Reshaping a minibinder against an archaeal UPF0201 protein

The starting design was a 66-residue minibinder that reached along its target with an acidic N-terminal loop and rested against it with its first and third helices. The target was the archaeal UPF0201 protein A3K60_05260. Every structure and binding outcome here came from computer prediction, with nothing measured.

Target sequence: MLIVRLSARCYPTESKDKVEKAIRSIFPNVKFEGDDPIHGTSSSIEMFSELLKRQRIRNAARAVLRRGTINRTTVFKLNKQVAAVGKISFSQESHALGDIEVAFESDDIDALIESVAPDTRRIDAS

Starting binder sequence: SEEEEEDDNDAAANLDAVLSEEELEEIIAAILDLHDIPLELFKKYGYSSVRTYKDAMEIVAKILAA

In the binder's loop, Asp7 and Asp8 formed salt bridges with the target's Arg58 and Arg56, respectively. Its first helix lay across the target's Lys18, Gln81, Ala84 and Val85, while its third reached the target's Val82, His95 and Leu97. Each trial mutated the best design so far, which we call the template.

In the first trial, aspartate in place of loop residue Asn9 and glutamate in place of Met57, in the third helix, were predicted to be binding-neutral. Asp9 traded contacts with the target's Gln55 and Arg56 for a hydrogen bond to its Asn59 and a salt bridge to its Arg121. Glu57 kept the target's His95 and Leu97 but lost its Asn79 and Gln81. Gains and losses may have cancelled, and the template stayed.

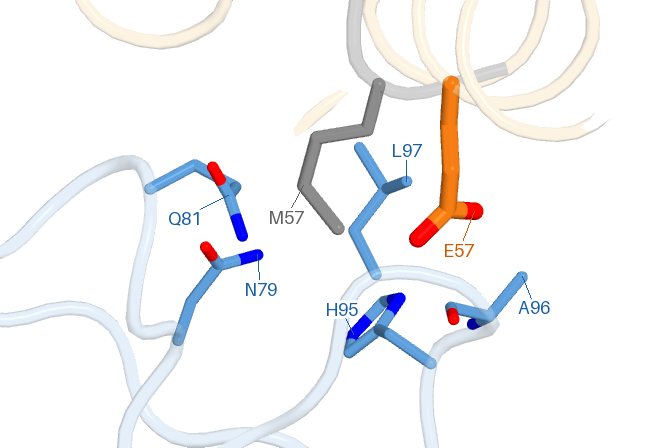
Glutamate in place of Met57 near the target's Gln81, His95 and Leu97, with the old side chain gray, the new one orange and target residues blue. Each close-up shows one of several predicted models, with close polar atoms joined by dashes; the text follows the consensus of the predictions, so the two can differ.

With alanine in place of Glu6 in the loop and glutamate in place of Ala30 in the first helix, the binder was expected to bind equally well. Position 6 moved from the target's Arg121 to its Thr120, and Glu30 still lay against the target's Ala84 and Val85. Little had changed, and neither mutation was kept.

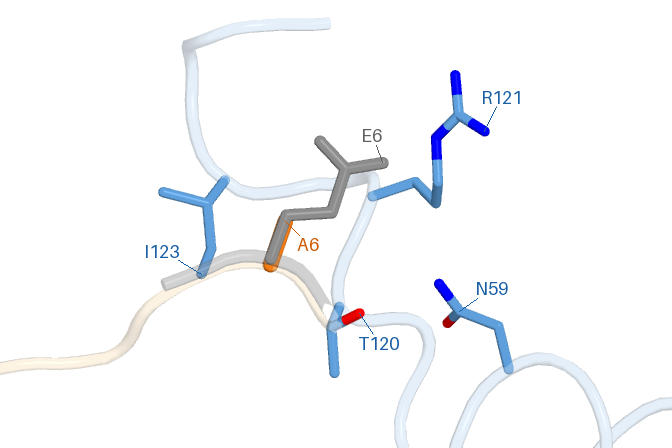
Alanine in place of Glu6, with the target's Thr120 and Arg121.

Carrying aspartate in place of Glu6 and phenylalanine in place of Ala30, the binder was predicted to bind worse than the template. Its placement was too uncertain to read contacts from. A rigid ring may have been harder than flexible glutamate to fit against the target's Ala84 and Val85, but the shorter acid could also have mattered. Both were dropped.

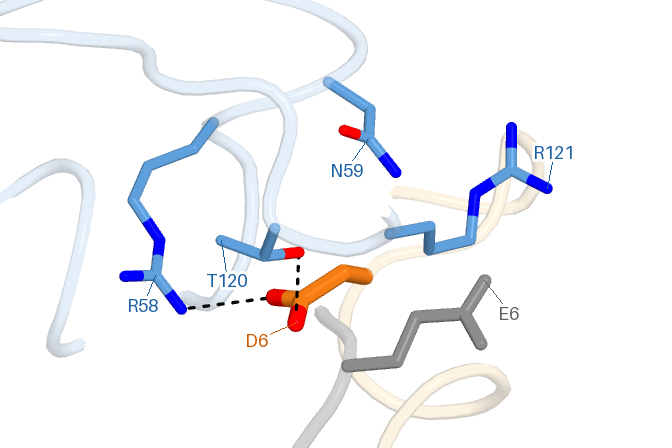
Aspartate in place of Glu6, with the target's Arg58, Thr120 and Arg121.

Next, glutamine in place of Glu23, in the first helix, and leucine in place of Met57 came out level with the template in predicted binding. Glu23 had only grazed the target's Lys87, and leucine preserved methionine's hydrophobic character. The variant could not be placed reliably, however, so the tie was uncertain, and the template stood.

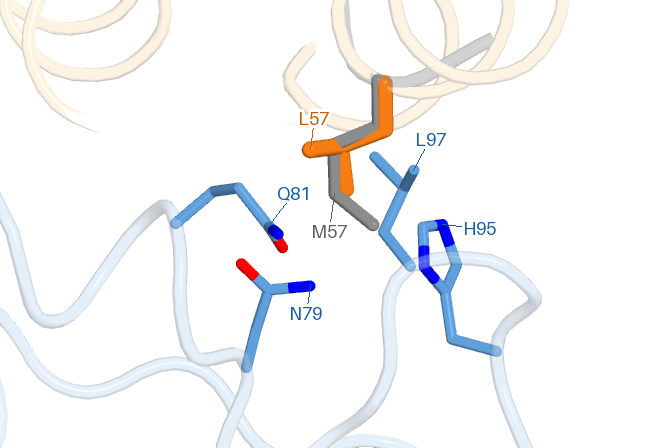
Leucine in place of Met57, with the target's Asn79, Gln81, His95 and Leu97.

With methionine in place of Leu34, in the first helix, and phenylalanine in place of Met57, the modelled complex seemed just as tightly bound. Met34 kept the target's Lys18 and Val19 and exchanged its Gln81 for Lys80. Phe57 touched only the target's Leu97, suggesting that methionine's wider reach was dispensable here. Neither went forward.

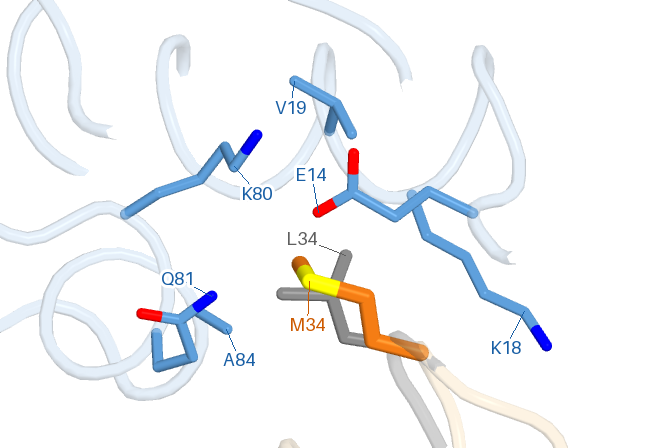
Methionine in place of Leu34, with the target's Lys18, Val19, Lys80 and Gln81.

Applied to the template, serine in place of Glu26 and glycine in place of Ala30, both in the first helix, made no appreciable difference to predicted binding. Position 26 brushed the target's Val85 before and after. Glycine gave up most of alanine's contact with the target's Ala84 and Val85, while the binder's Leu34 picked up Ala84, perhaps compensating. The template was unchanged.

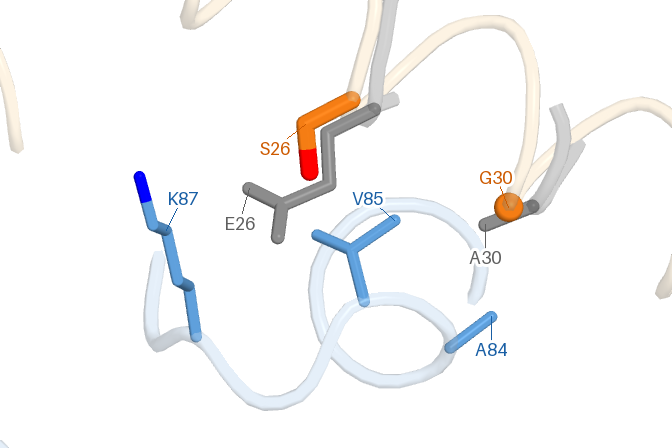
Serine in place of Glu26 and glycine in place of Ala30, with the target's Ala84, Val85 and Lys87.

When the loop received glutamate in place of both Asp7 and Ala12, the binder was expected to bind better. Glu7 left the target's Arg56 to Arg58 stretch for its Arg121, and the binder's Asp8 took over the hydrogen bonds to the backbone of the target's Ile57 and Arg58. Where alanine had made no lasting contact, Glu12 lay against the target's Gln55 and formed a salt bridge with its Lys87. Either the rearrangement or the new charge pair could have helped. Both mutations entered the template.

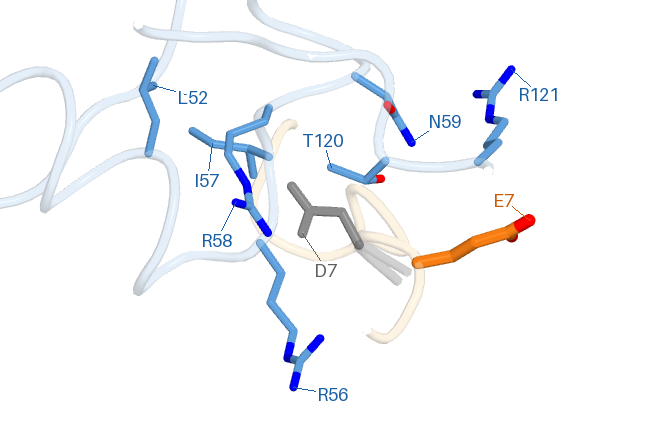
Glutamate in place of Asp7, with the target's Arg56, Ile57, Arg58 and Arg121.

Carrying proline in place of Glu2 and isoleucine in place of Glu3, at the loop's tip, the binder was predicted to bind better than the template. Neither position touched the target consistently before or after, so the contacts did not explain the gain. Both were carried forward.

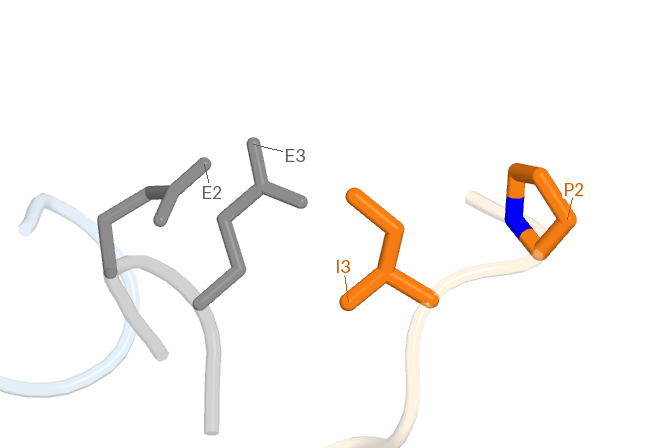
Proline in place of Glu2 and isoleucine in place of Glu3, with the old binder overlaid on the new pose and no target residue close enough to draw.

Arginine in place of Asp8 and methionine in place of Leu15, both in the loop, put predicted binding below the template's. Asp8 had by now been forming a salt bridge with the target's Arg58 and hydrogen bonds to the nearby backbone. In a shifted pose, Arg8 instead met the target's Arg56 backbone and Ile57, and the binder's Glu7 moved onto Arg58. Position 15 made only glancing contact either way. A positive charge among target arginines was the likelier problem, and the pair was discarded.

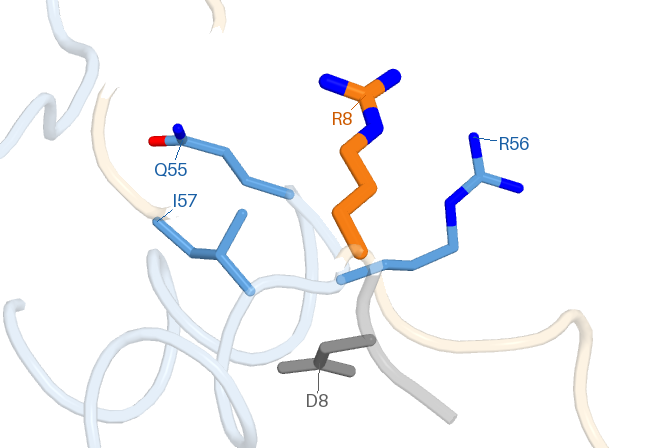
Arginine in place of Asp8, with the target's Gln55, Arg56 and Ile57, and the old binder overlaid on the new pose.

With serine in place of Asp8 and isoleucine in place of Asn14, also in the loop, the modelled complex seemed far more tightly bound. The pose shifted, and Ser8 formed backbone-to-backbone hydrogen bonds with the target's Arg56 and Ala60, while the binder's Glu7 took up the target's Arg58. Ile14 settled against the target's Val82 and Lys87, where asparagine had found no regular partner. Glu7 had moved similarly beside Arg8, so the benefit may have come from a small neutral neighbor, the new hydrophobic contact, or both. This became the template.

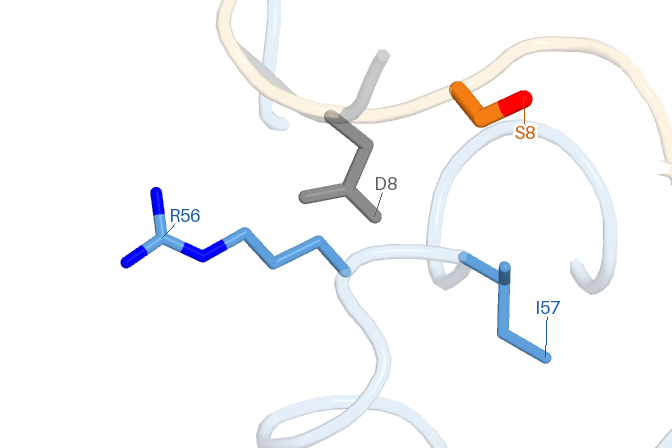
Serine in place of Asp8, with the target's Arg56 and Ile57, and the old binder overlaid on the new pose.

Applied alone, proline in place of loop residue Ala11 favored predicted binding. It preserved alanine's packing and backbone hydrogen bond with the target's Phe90 and added contacts with the target's Ala60, Val64 and Gln92. The ring probably filled this largely hydrophobic site more fully, and may have stiffened the loop. Proline was kept.

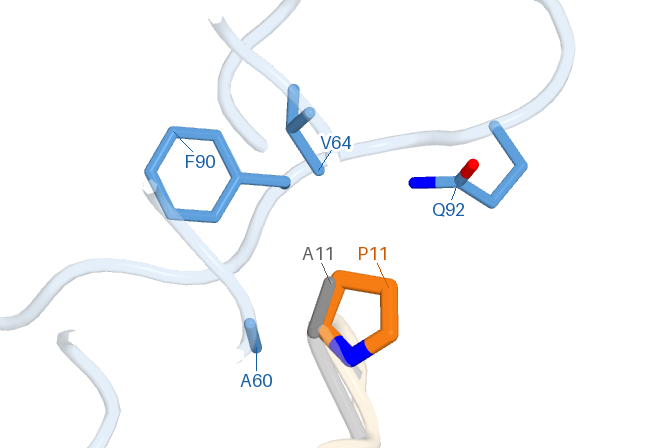
Proline in place of Ala11, with the target's Ala60, Val64, Phe90 and Gln92.

Given glutamine in place of Pro11 and leucine in place of Ile31, in the first helix, the binder was expected to bind far worse. Gln11 gained hydrogen bonds to the target's Arg67 and Gln92 but lost its Ala60. Leu31 still touched the target's Gln81, though the binder's Ala30 and Leu34 lost contacts nearby. The new hydrogen bonds apparently could not offset losing proline, disturbing the helix, or both. The template stayed.

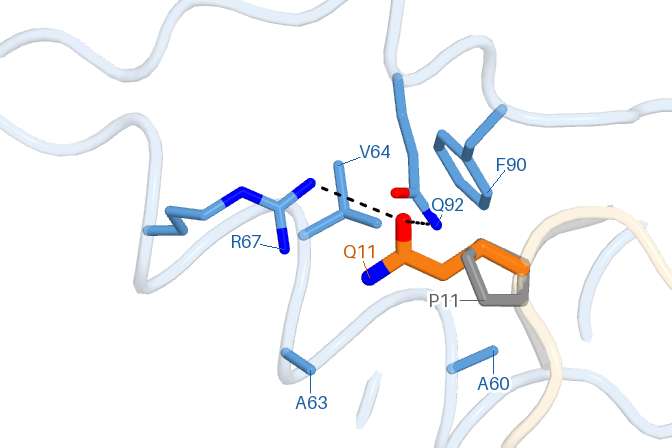
Glutamine in place of Pro11, with the target's Ala60, Val64, Arg67, Phe90 and Gln92.

Carrying phenylalanine in place of Ile27 and lysine in place of His35, both in the first helix, the binder was predicted to bind better. Isoleucine had reached only the target's Val85, whereas the larger ring also covered its Gln81 and Val82. Histidine had hydrogen-bonded to the target's Glu14 and Gln81; lysine formed a salt bridge with that glutamate and a hydrogen bond to the target's Leu97 backbone. Together these gains plausibly outweighed lysine's closeness to the target's positive Lys80, and both mutations joined the template.

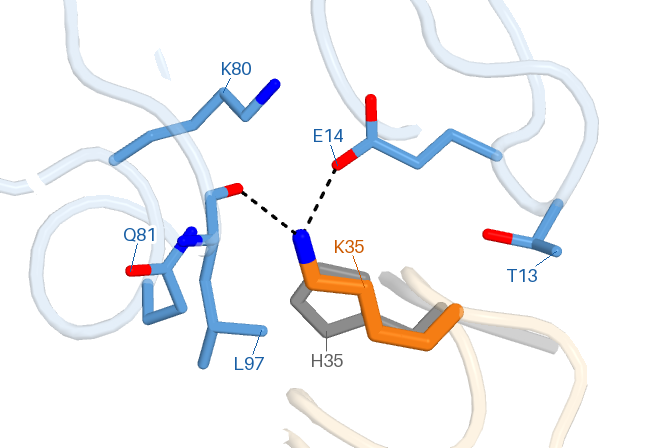
Lysine in place of His35, with the target's Glu14, Lys80, Gln81 and Leu97.

Isoleucine in place of Ala30 and asparagine in place of Asp33, in the same helix, left predicted binding far below the template's. No dependable pose emerged. Neutral asparagine could not reproduce aspartate's salt bridge with the target's Lys18, and branched isoleucine may have crowded the target's Ala84 and Val85, but these were only inferences. Neither was kept.

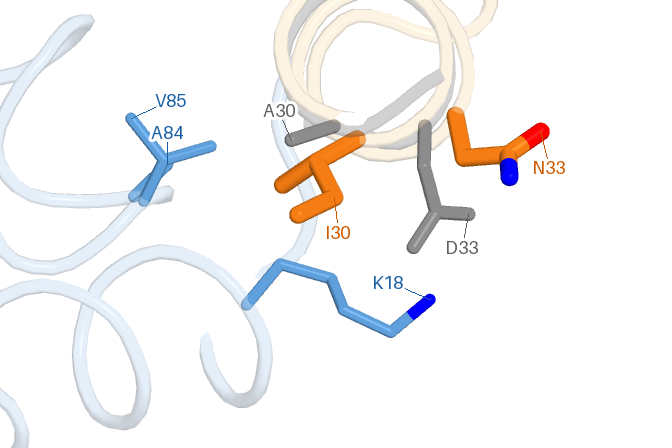
Isoleucine in place of Ala30 and asparagine in place of Asp33, overlaid on the earlier pose, with the target's Lys18, Ala84 and Val85.

With methionine in place of Glu12 and leucine in place of Met57, the modelled complex seemed more loosely bound. Position 12 by now only skimmed the target around Ser89 and Phe90, as did its replacement. Leu57 lost the target's His95, and the binder's Phe27 lost the target's Val82. Because Leu57 had been part of an earlier, uncertain tie, it could not simply be blamed. The template stood.

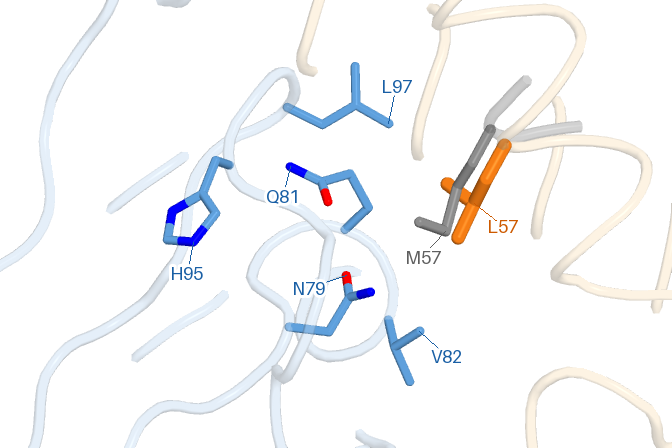
Leucine in place of Met57, with the target's Gln81, Val82, His95 and Leu97.

Applied to the template, alanine in place of Ser8 and leucine in place of Asp36, in the loop after the first helix, strongly disfavored predicted binding. The variant could not be positioned with confidence. Ser8 had bonded to the target through its backbone, which alanine shares, and Asp36 had scarcely reached the target's Thr13, so the contacts offered no clear explanation. Both were dropped.

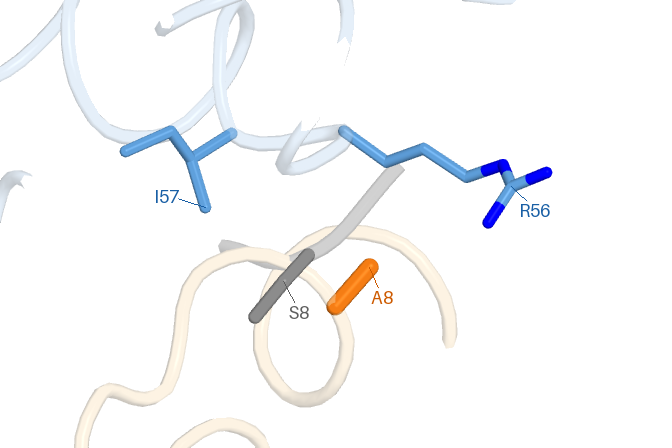
Alanine in place of Ser8, overlaid on the earlier pose, with the target's Arg56 and Ile57.

With aspartate in place of Glu7 and glutamine in place of Ile14, the binder was expected to bind worse. Asp7 preserved the salt bridge to the target's Arg58 and most nearby contacts. Gln14 exchanged packing on the target's Ser89 for hydrogen bonds to its Gln55 and Ile88 backbone, and the binder's Pro11 lost its hold on the target's Phe90. That loosened anchor may explain the decline, though either mutation could have caused it. Neither was retained.

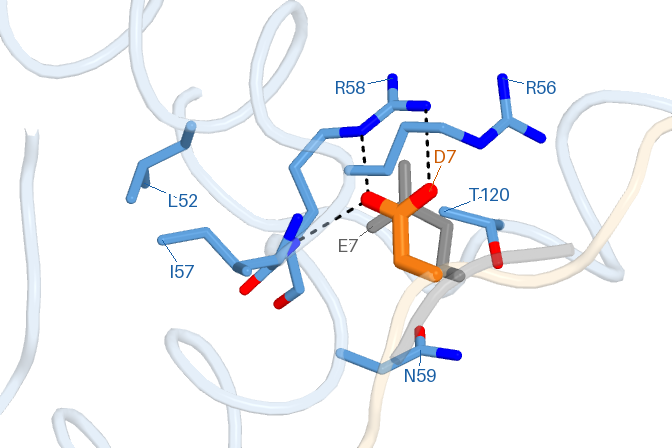
Aspartate in place of Glu7, with the target's Arg56, Ile57, Arg58, Asn59 and Thr120.

The best design overall therefore carried Pro2, Ile3, Glu7, Ser8, Pro11, Glu12, Ile14, Phe27 and Lys35. It was predicted to bind far better than the start, with a confidently modelled interface.

Final binder sequence: SPIEEEESNDPEAILDAVLSEEELEEFIAAILDLKDIPLELFKKYGYSSVRTYKDAMEIVAKILAA

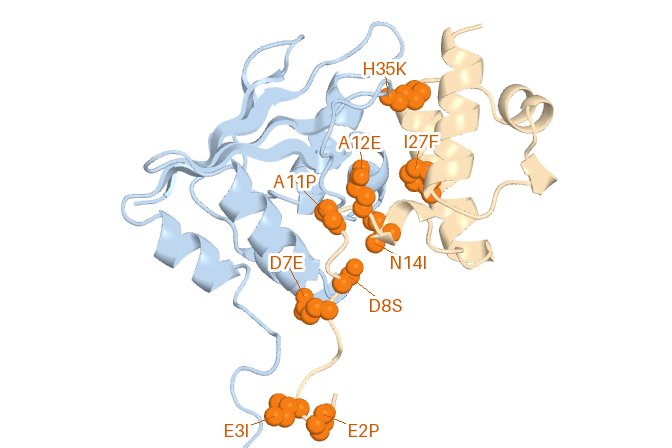
The whole final complex, with the target pale blue, the binder pale orange and the side chains that differ from the start as orange spheres.

In the binder's loop, the predictions favored glutamate at position 7 against the target's Arg58, serine at 8, proline at 11 against the target's Ala60, Val64 and Phe90, and hydrophobic isoleucine at 14. In the first helix, they favored an aromatic ring at 27 over the target's Gln81, Val82 and Val85, an acid at 33 for its Lys18, and lysine at 35 for its Glu14. The binder's Ile31, Leu34 and third helix supplied further packing, with Met57, Val60 and Ala61 meeting the target's Leu97.

Only proline at 11 was tested alone, so the other preferences were less certain. With that caution, the predictions argued against a positive charge at binder position 8, glutamine at 11 or 14, ring-bearing or branched side chains at 30, and losing the charge at 33.